A binder for this site on the YolD-like protein from Bacillota has to satisfy greasy and charged groups at once. One target helix displays glutamates, a lysine and a methionine, while a neighbouring strand offers hydrophobic side chains alongside polar backbone groups. All structures and binding effects described here were computed, not measured.

Target sequence: MVNDRGSIKWTSIMMPEHIEMLQEMWKEQDYKEKPILDEQQKEEINTKLLMALANDLTVELKYFDKHDFYKVKGKITSINKQNKYISIAGQRLPFECIMDVWIK

Starting minibinder, 93 residues: SMEDLRYIMSELERYERMIEEGKMGSDAAAESLARFLEEAARIADRNFSRKQVMQVVLRIIRLLQHPKIPPRARQVAFLAFRGLMAIYEALPQ

Predicted starting complex, target first:
Amino acid sequence: MVNDRGSIKWTSIMMPEHIEMLQEMWKEQDYKEKPILDEQQKEEINTKLLMALANDLTVELKYFDKHDFYKVKGKITSINKQNKYISIAGQRLPFECIMDVWIK
Amino acid sequence: SMEDLRYIMSELERYERMIEEGKMGSDAAAESLARFLEEAARIADRNFSRKQVMQVVLRIIRLLQHPKIPPRARQVAFLAFRGLMAIYEALPQ
């Protein structure tokens, strides 16, 4: 006698919970991982940010948030060293999320 | 001196053109850039105002950020950027 309980049920039944599980699995396949920056990359980023603030330069930042990369362009309005974030284009970005900086 | 600044900026412009033309990929070209930037840093440290050092820094950033810059030339440009920023920070405003 065959293993009816497992095989037949799985192939014959598409429940809403299983569809939602598949959809979530497909969404997760598109997730990106946060890169690990070496010390030279971190130093370049930090130096560019401080220089751009001090000289009122426009920058474009690449940052990582919730499984993807984003860009924002503008002038840095402040750097909060104690709480470890910068302010740019009306938003606060933690230092640790900043992946690259371009001085424009 | 203004003559020194003009020389350095002219050379940086020449290196930028070489990067754009794909002529900076060899070790010899990266070494040439390194020797020039070491000389430029010595001149800047000895003779330049804070403002003049920043002018040089901004031009080096153009090399550093250039989309065609080869890896060894980029490494040289980064070291120069770091060194000149240290000189800049040490100078009185």

The binder approached the target with helices 3 and 4. Each mutant was built from the best design so far and compared with it, and every substitution was in the binder.

## Mutant 1: V57→I + R82→H + Y88→M

On helix 4, R82 formed a salt bridge with target E43 and Y88 grazed target N55, while V57 on helix 3 brushed target M51. The substitutions were predicted to weaken binding, and no reliable bound arrangement emerged. Histidine is shorter than arginine and mostly neutral, so a lost salt bridge is plausible, though the other changes may have contributed.

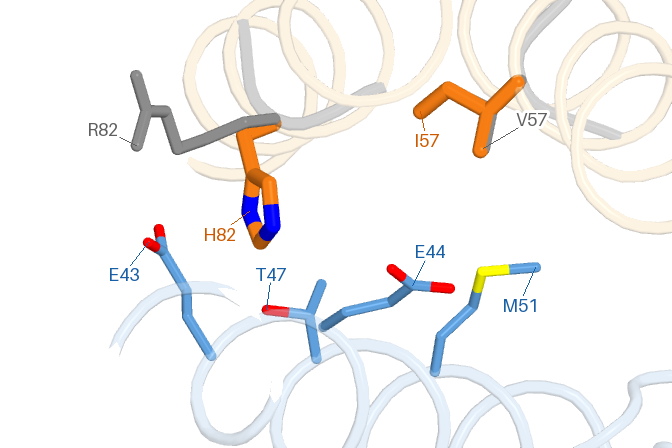
R82→H and V57→I overlaid on the earlier pose near target E43, E44, T47 and M51, with old side chains gray, new ones orange and target residues blue. In every panel, a dashed line is a polar contact in that particular model; the text goes by what most predictions agree on, which may be fewer bonds.

## Mutant 2: F78→K + M85→N

F78 lay against target Q40, E43 and E44, and M85 against target T47 and M51. Predicted affinity fell, and the binder's placement became uncertain. Although lysine might complement the glutamates, both substitutions removed hydrophobic surface, which probably mattered more.

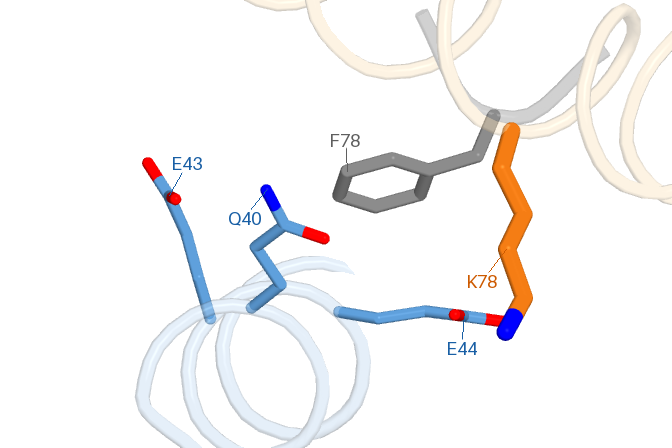
F78→K beside target Q40, E43 and E44.

## Mutant 3: V76→R

V76, on helix 4, had no lasting contact with the target. Arginine here was predicted to strengthen binding greatly, and this became the best design so far.

R76 made no steady contact either. Elsewhere, binder Q75 gained a hydrogen bond to target Q40, and binder F78 came away from target E43. These shifts do not explain so large a gain. Added positive charge may have suited the acidic end of the site, or arginine may have favored the binder's own fold.

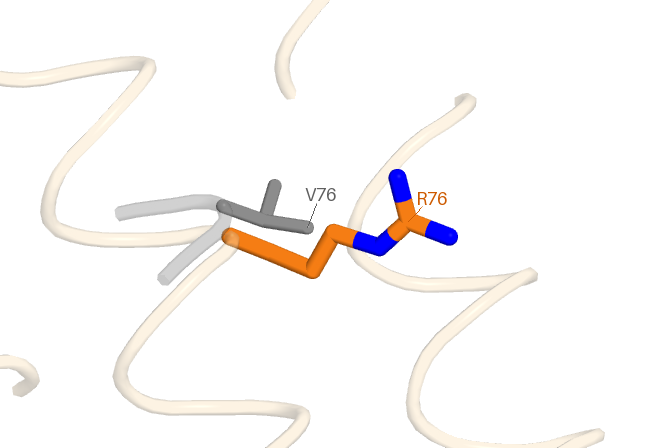
V76→R, with no target residue near enough to draw.

## Mutant 4: F81→L + R82→A + M85→A

F81 and M85 both rested on target T47, and R82 paired with target E43. Shrinking all three was predicted to diminish binding sharply, leaving no dependable model of the complex. Helix 4 probably lost packing and charge pairing together, but the costs cannot be separated.

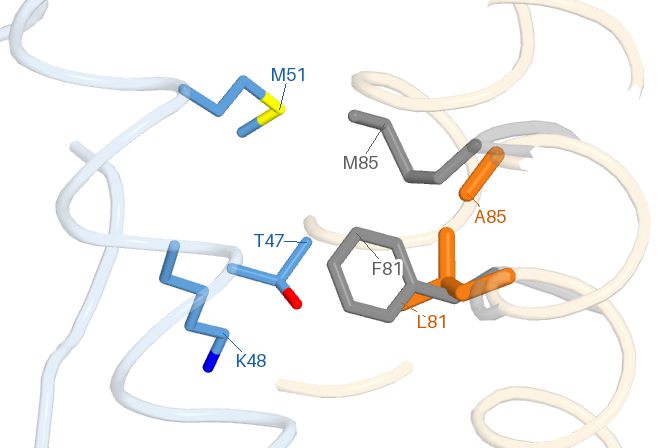
M85→A and F81→L overlaid on the earlier pose near target T47, K48 and M51.

## Mutant 5: M54→A + F78→W

M54, on helix 3, pressed against target M51, while F78 covered target Q40 and E44. Predicted affinity rose, and both substitutions were carried forward.

The larger ring of W78 kept those contacts and also reached target T47. A54 only skimmed target M51, but binder V57 and L58 now packed there, with L58 also meeting target N55. Binder R74 no longer sat near the like charge of target K48, although binder Q75 lost its hydrogen bond and F81 its packing on target T47. Less bulk on one helix and more on the other may have let the binder settle more snugly.

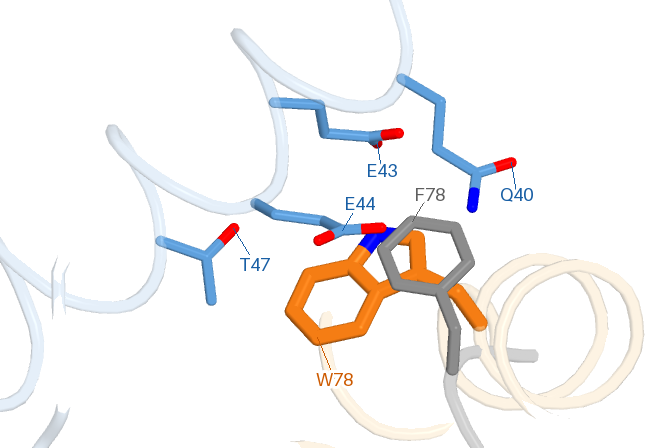
F78→W beside target Q40, E43, E44 and T47.

## Mutant 6: I61→Y + Q75→M

I61, on helix 3, nestled among target K48, M51 and I103, whereas Q75 made only glancing contact with target Q40. This pair was predicted to weaken binding severely, and the binder could not be placed reliably. Crowding by the large tyrosine ring is the likelier cause, though it was not tested alone.

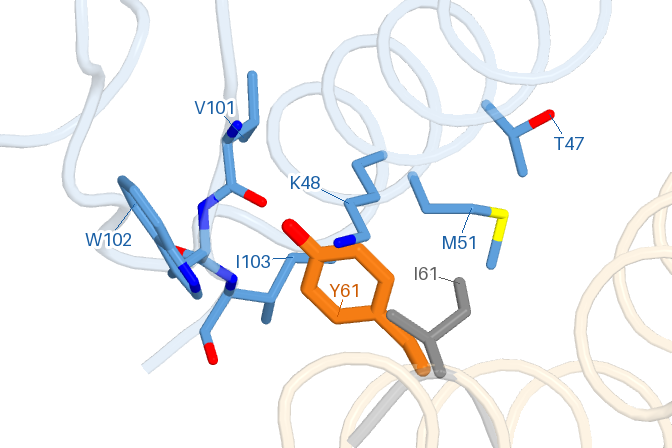
I61→Y overlaid on the earlier pose near target K48, M51, W102 and I103.

## Mutant 7: A77→G + F81→L + I87→V

All three positions were on helix 4, where F81 now only brushed target T47 and the others had no persistent target contact. Trimming them was predicted to boost binding, giving a new best design so far.

None of the new residues steadily touched the target, but binder W78 gained packing against target K48. Smaller neighbours may have given the tryptophan room. F81→L had also appeared in mutant 4, but with different companions and while F81 still packed on the target.

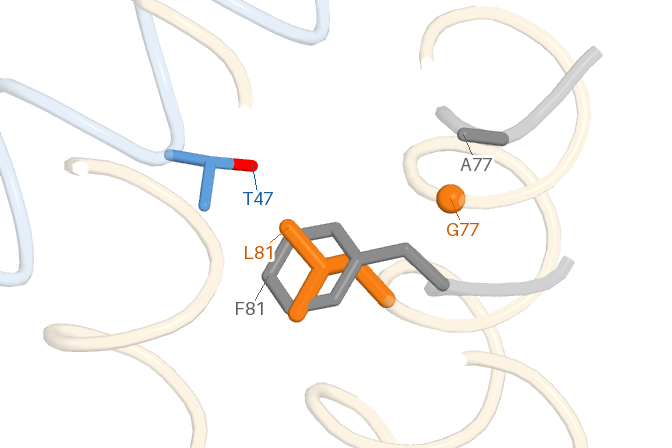
F81→L and A77→G near target T47.

## Mutant 8: I61→R + R62→K

I61 sat against target K48 and I103, and R62 hydrogen-bonded to the backbone of target K104. Predicted affinity fell steeply, with no trustworthy binding geometry. Arginine at 61 would put charge into a nonpolar contact beside a target lysine, while the shorter K62 might not preserve the backbone bond.

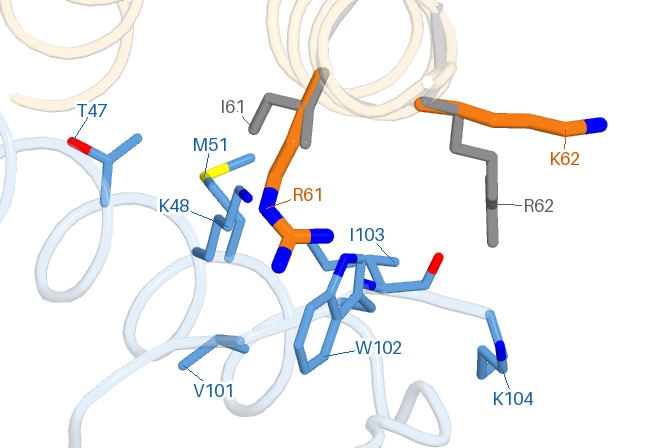
I61→R and R62→K overlaid on the earlier pose near target K48, M51, I103 and K104.

## Mutant 9: I61→S

This time only I61, the partner of target K48 and I103, was replaced. Serine was predicted to diminish binding greatly, and the complex was poorly defined. A small polar side chain would not crowd the site, so the loss suggests that isoleucine's hydrophobic packing itself mattered. A need for a fitted nonpolar group would also account for the tyrosine and arginine mutants.

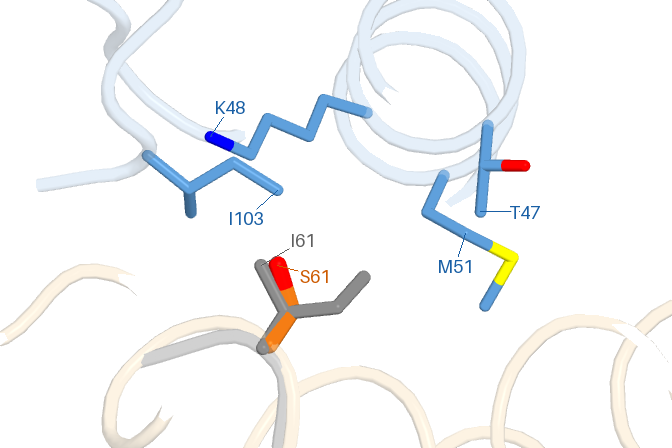
I61→S overlaid on the earlier pose near target T47, K48, M51 and I103.

## Mutant 10: L58→E + R74→M

L58 contacted target M51, N55 and L57, and R74 formed a salt bridge with target E44. A large fall in predicted affinity followed, and no convincing pose was found. Placing a carboxylate on a largely greasy patch and removing a glutamate's charged partner could each have been costly.

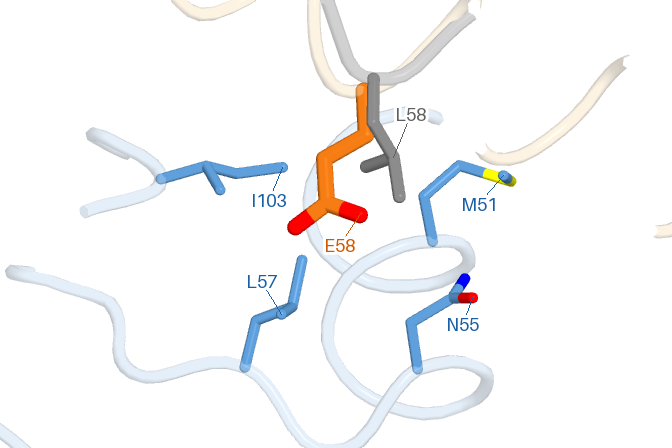
L58→E overlaid on the earlier pose near target M51, N55, L57 and I103.

## Mutant 11: S32→E + W78→R + V87→I

W78 spanned target E44, T47 and K48, while S32 on helix 2 and V87 had no steady target partners. Together the substitutions were predicted to weaken binding. R78 made a salt bridge with target E44, and binder Q65 gained a hydrogen bond to target K48, but these apparently did not replace the ring's broad packing. The other substitutions could also have played a part.

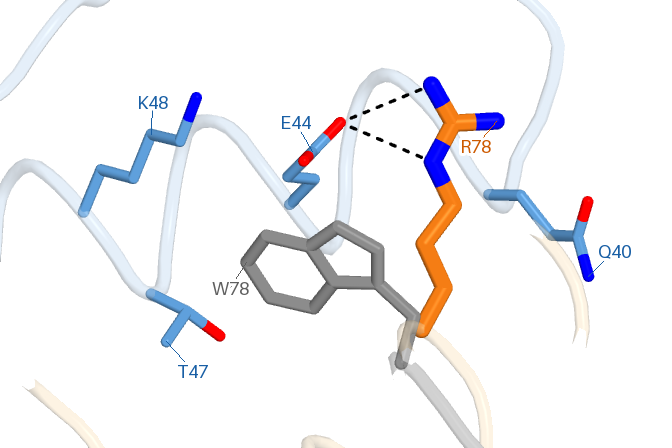
W78→R beside target Q40, E44, T47 and K48.

## Mutant 12: L58→Y + R82→A

L58 lay on target M51, N55 and L57. R82 hydrogen-bonded to target Q40, and both packed and paired with target E43. Binding was predicted to weaken markedly.

Y58 lay against target L57 and I103 and bonded to the target K104 backbone, while binder R62 lost that bond and merely packed there. Binder I61 gained target M51, but A82 held no contact. The loss of R82 is a reasonable suspect, as every mutant lacking it fared worse, though none changed it alone.

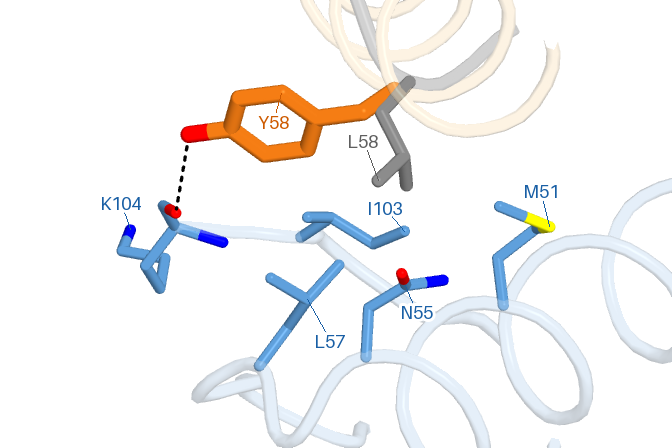
L58→Y beside target M51, N55, L57, I103 and K104.

## Mutant 13: A54→S + W78→R

A54 lightly touched target M51 and N55, and W78 covered target E44, T47 and K48. With both replaced, predicted affinity fell. S54 kept the same faint contacts, while R78 packed and paired with target E44 alone. Binder I61, Q65 and Q75 gained contacts with target M51, K48 and Q40, respectively, but these seemingly could not offset the missing ring.

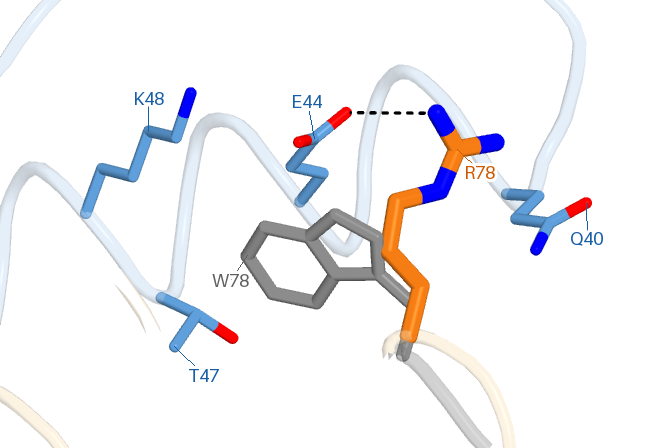
W78→R near target Q40, E44, T47 and K48.

## Mutant 14: R62→W + R74→G

These arginines reached opposite ends of the site, R62 to the target K104 backbone and R74 to target E44. Replacing them was predicted to diminish binding drastically, and the binder had no well-defined position. Both polar links were probably lost, and glycine may also have loosened helix 4.

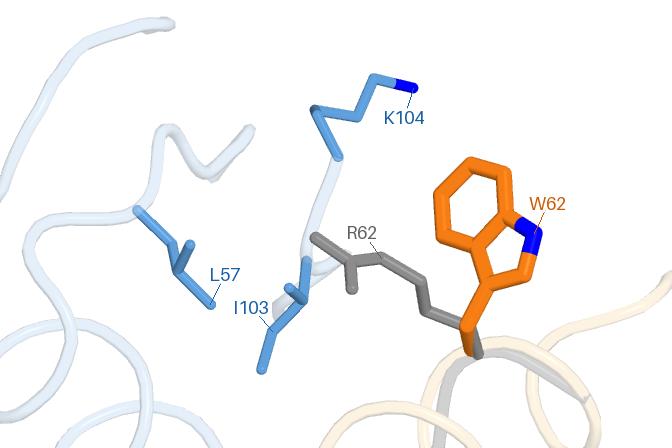
R62→W overlaid on the earlier pose near target L57, I103 and K104.

## Mutant 15: Q65→F + R74→F

Q65 rested on target K48 and W102 and hydrogen-bonded to the target I103 backbone, while R74 paired with target E44. Predicted affinity fell far, with no credible bound arrangement. Phenylalanine can supply neither that hydrogen bond nor a salt bridge, so extra hydrophobic surface was probably a poor exchange.

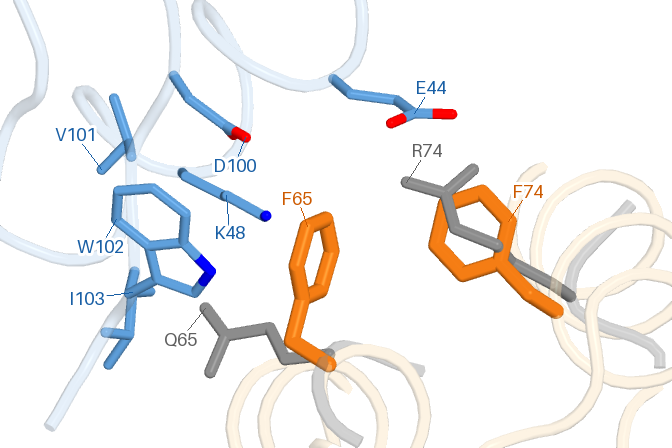
Q65→F and R74→F overlaid on the earlier pose near target E44, K48, W102 and I103.

## Mutant 16: W78→R

Here W78, lying across target E44, T47 and K48, was changed alone. The substitution was predicted to weaken binding. R78 packed on target Q40 and E44 and formed a salt bridge with the latter, while binder R74 lost its own. The arginines may have competed, but the feature shared by all the R78 mutants was lost packing on target T47 and K48, which is the more general explanation.

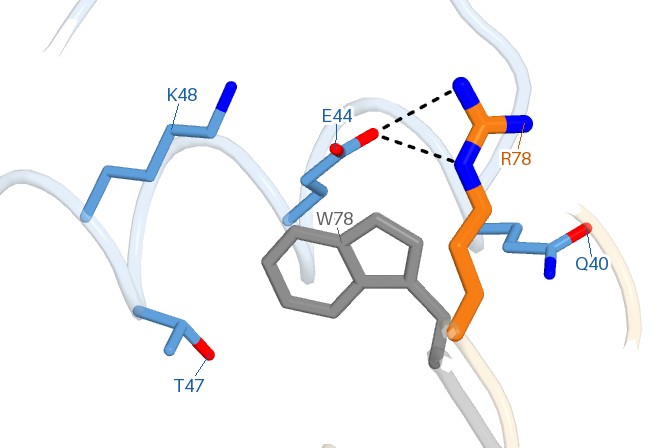
W78→R alongside target Q40, E44, T47 and K48.

## The final design

Mutant 7 was the best overall, carrying M54→A + V76→R + A77→G + F78→W + F81→L + I87→V. It was predicted to bind far more strongly than the starting design, through a confidently modelled interface.

Final sequence: SMEDLRYIMSELERYERMIEEGKMGSDAAAESLARFLEEAARIADRNFSRKQVAQVVLRIIRLLQHPKIPPRARQRGWLALRGLMAVYEALPQ

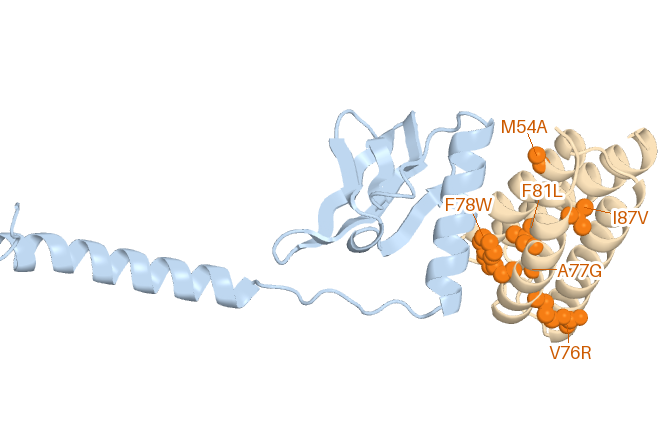
The final complex, with the target pale blue, the binder pale orange and side chains that differ from the start as orange spheres.

The predictions favor a hydrophobic centre of the right shape. On the binder, that means isoleucine at 61 against target K48 and I103, with V57, L58, M85 and Y88 around target M51. A broad aromatic ring at 78 suits target E44, T47 and K48, whose side chains offer carbon surface despite their polar tips. Positions 61 and 78 have the clearest support, since each was changed alone.

Around that centre, the predictions favor polar partners: binder R62 and Q65 for the backbone of target K104 and I103, and binder R74 and R82 for target E44 and E43, although this evidence comes from combined substitutions. Away from direct contact, they favor arginine at 76 and, in the combinations tried, smaller residues at 54, 77, 81 and 87. They argue against polar, charged or oversized residues at 61, against trading the ring at 78 for a positive charge, and against giving up the polar links at the rim.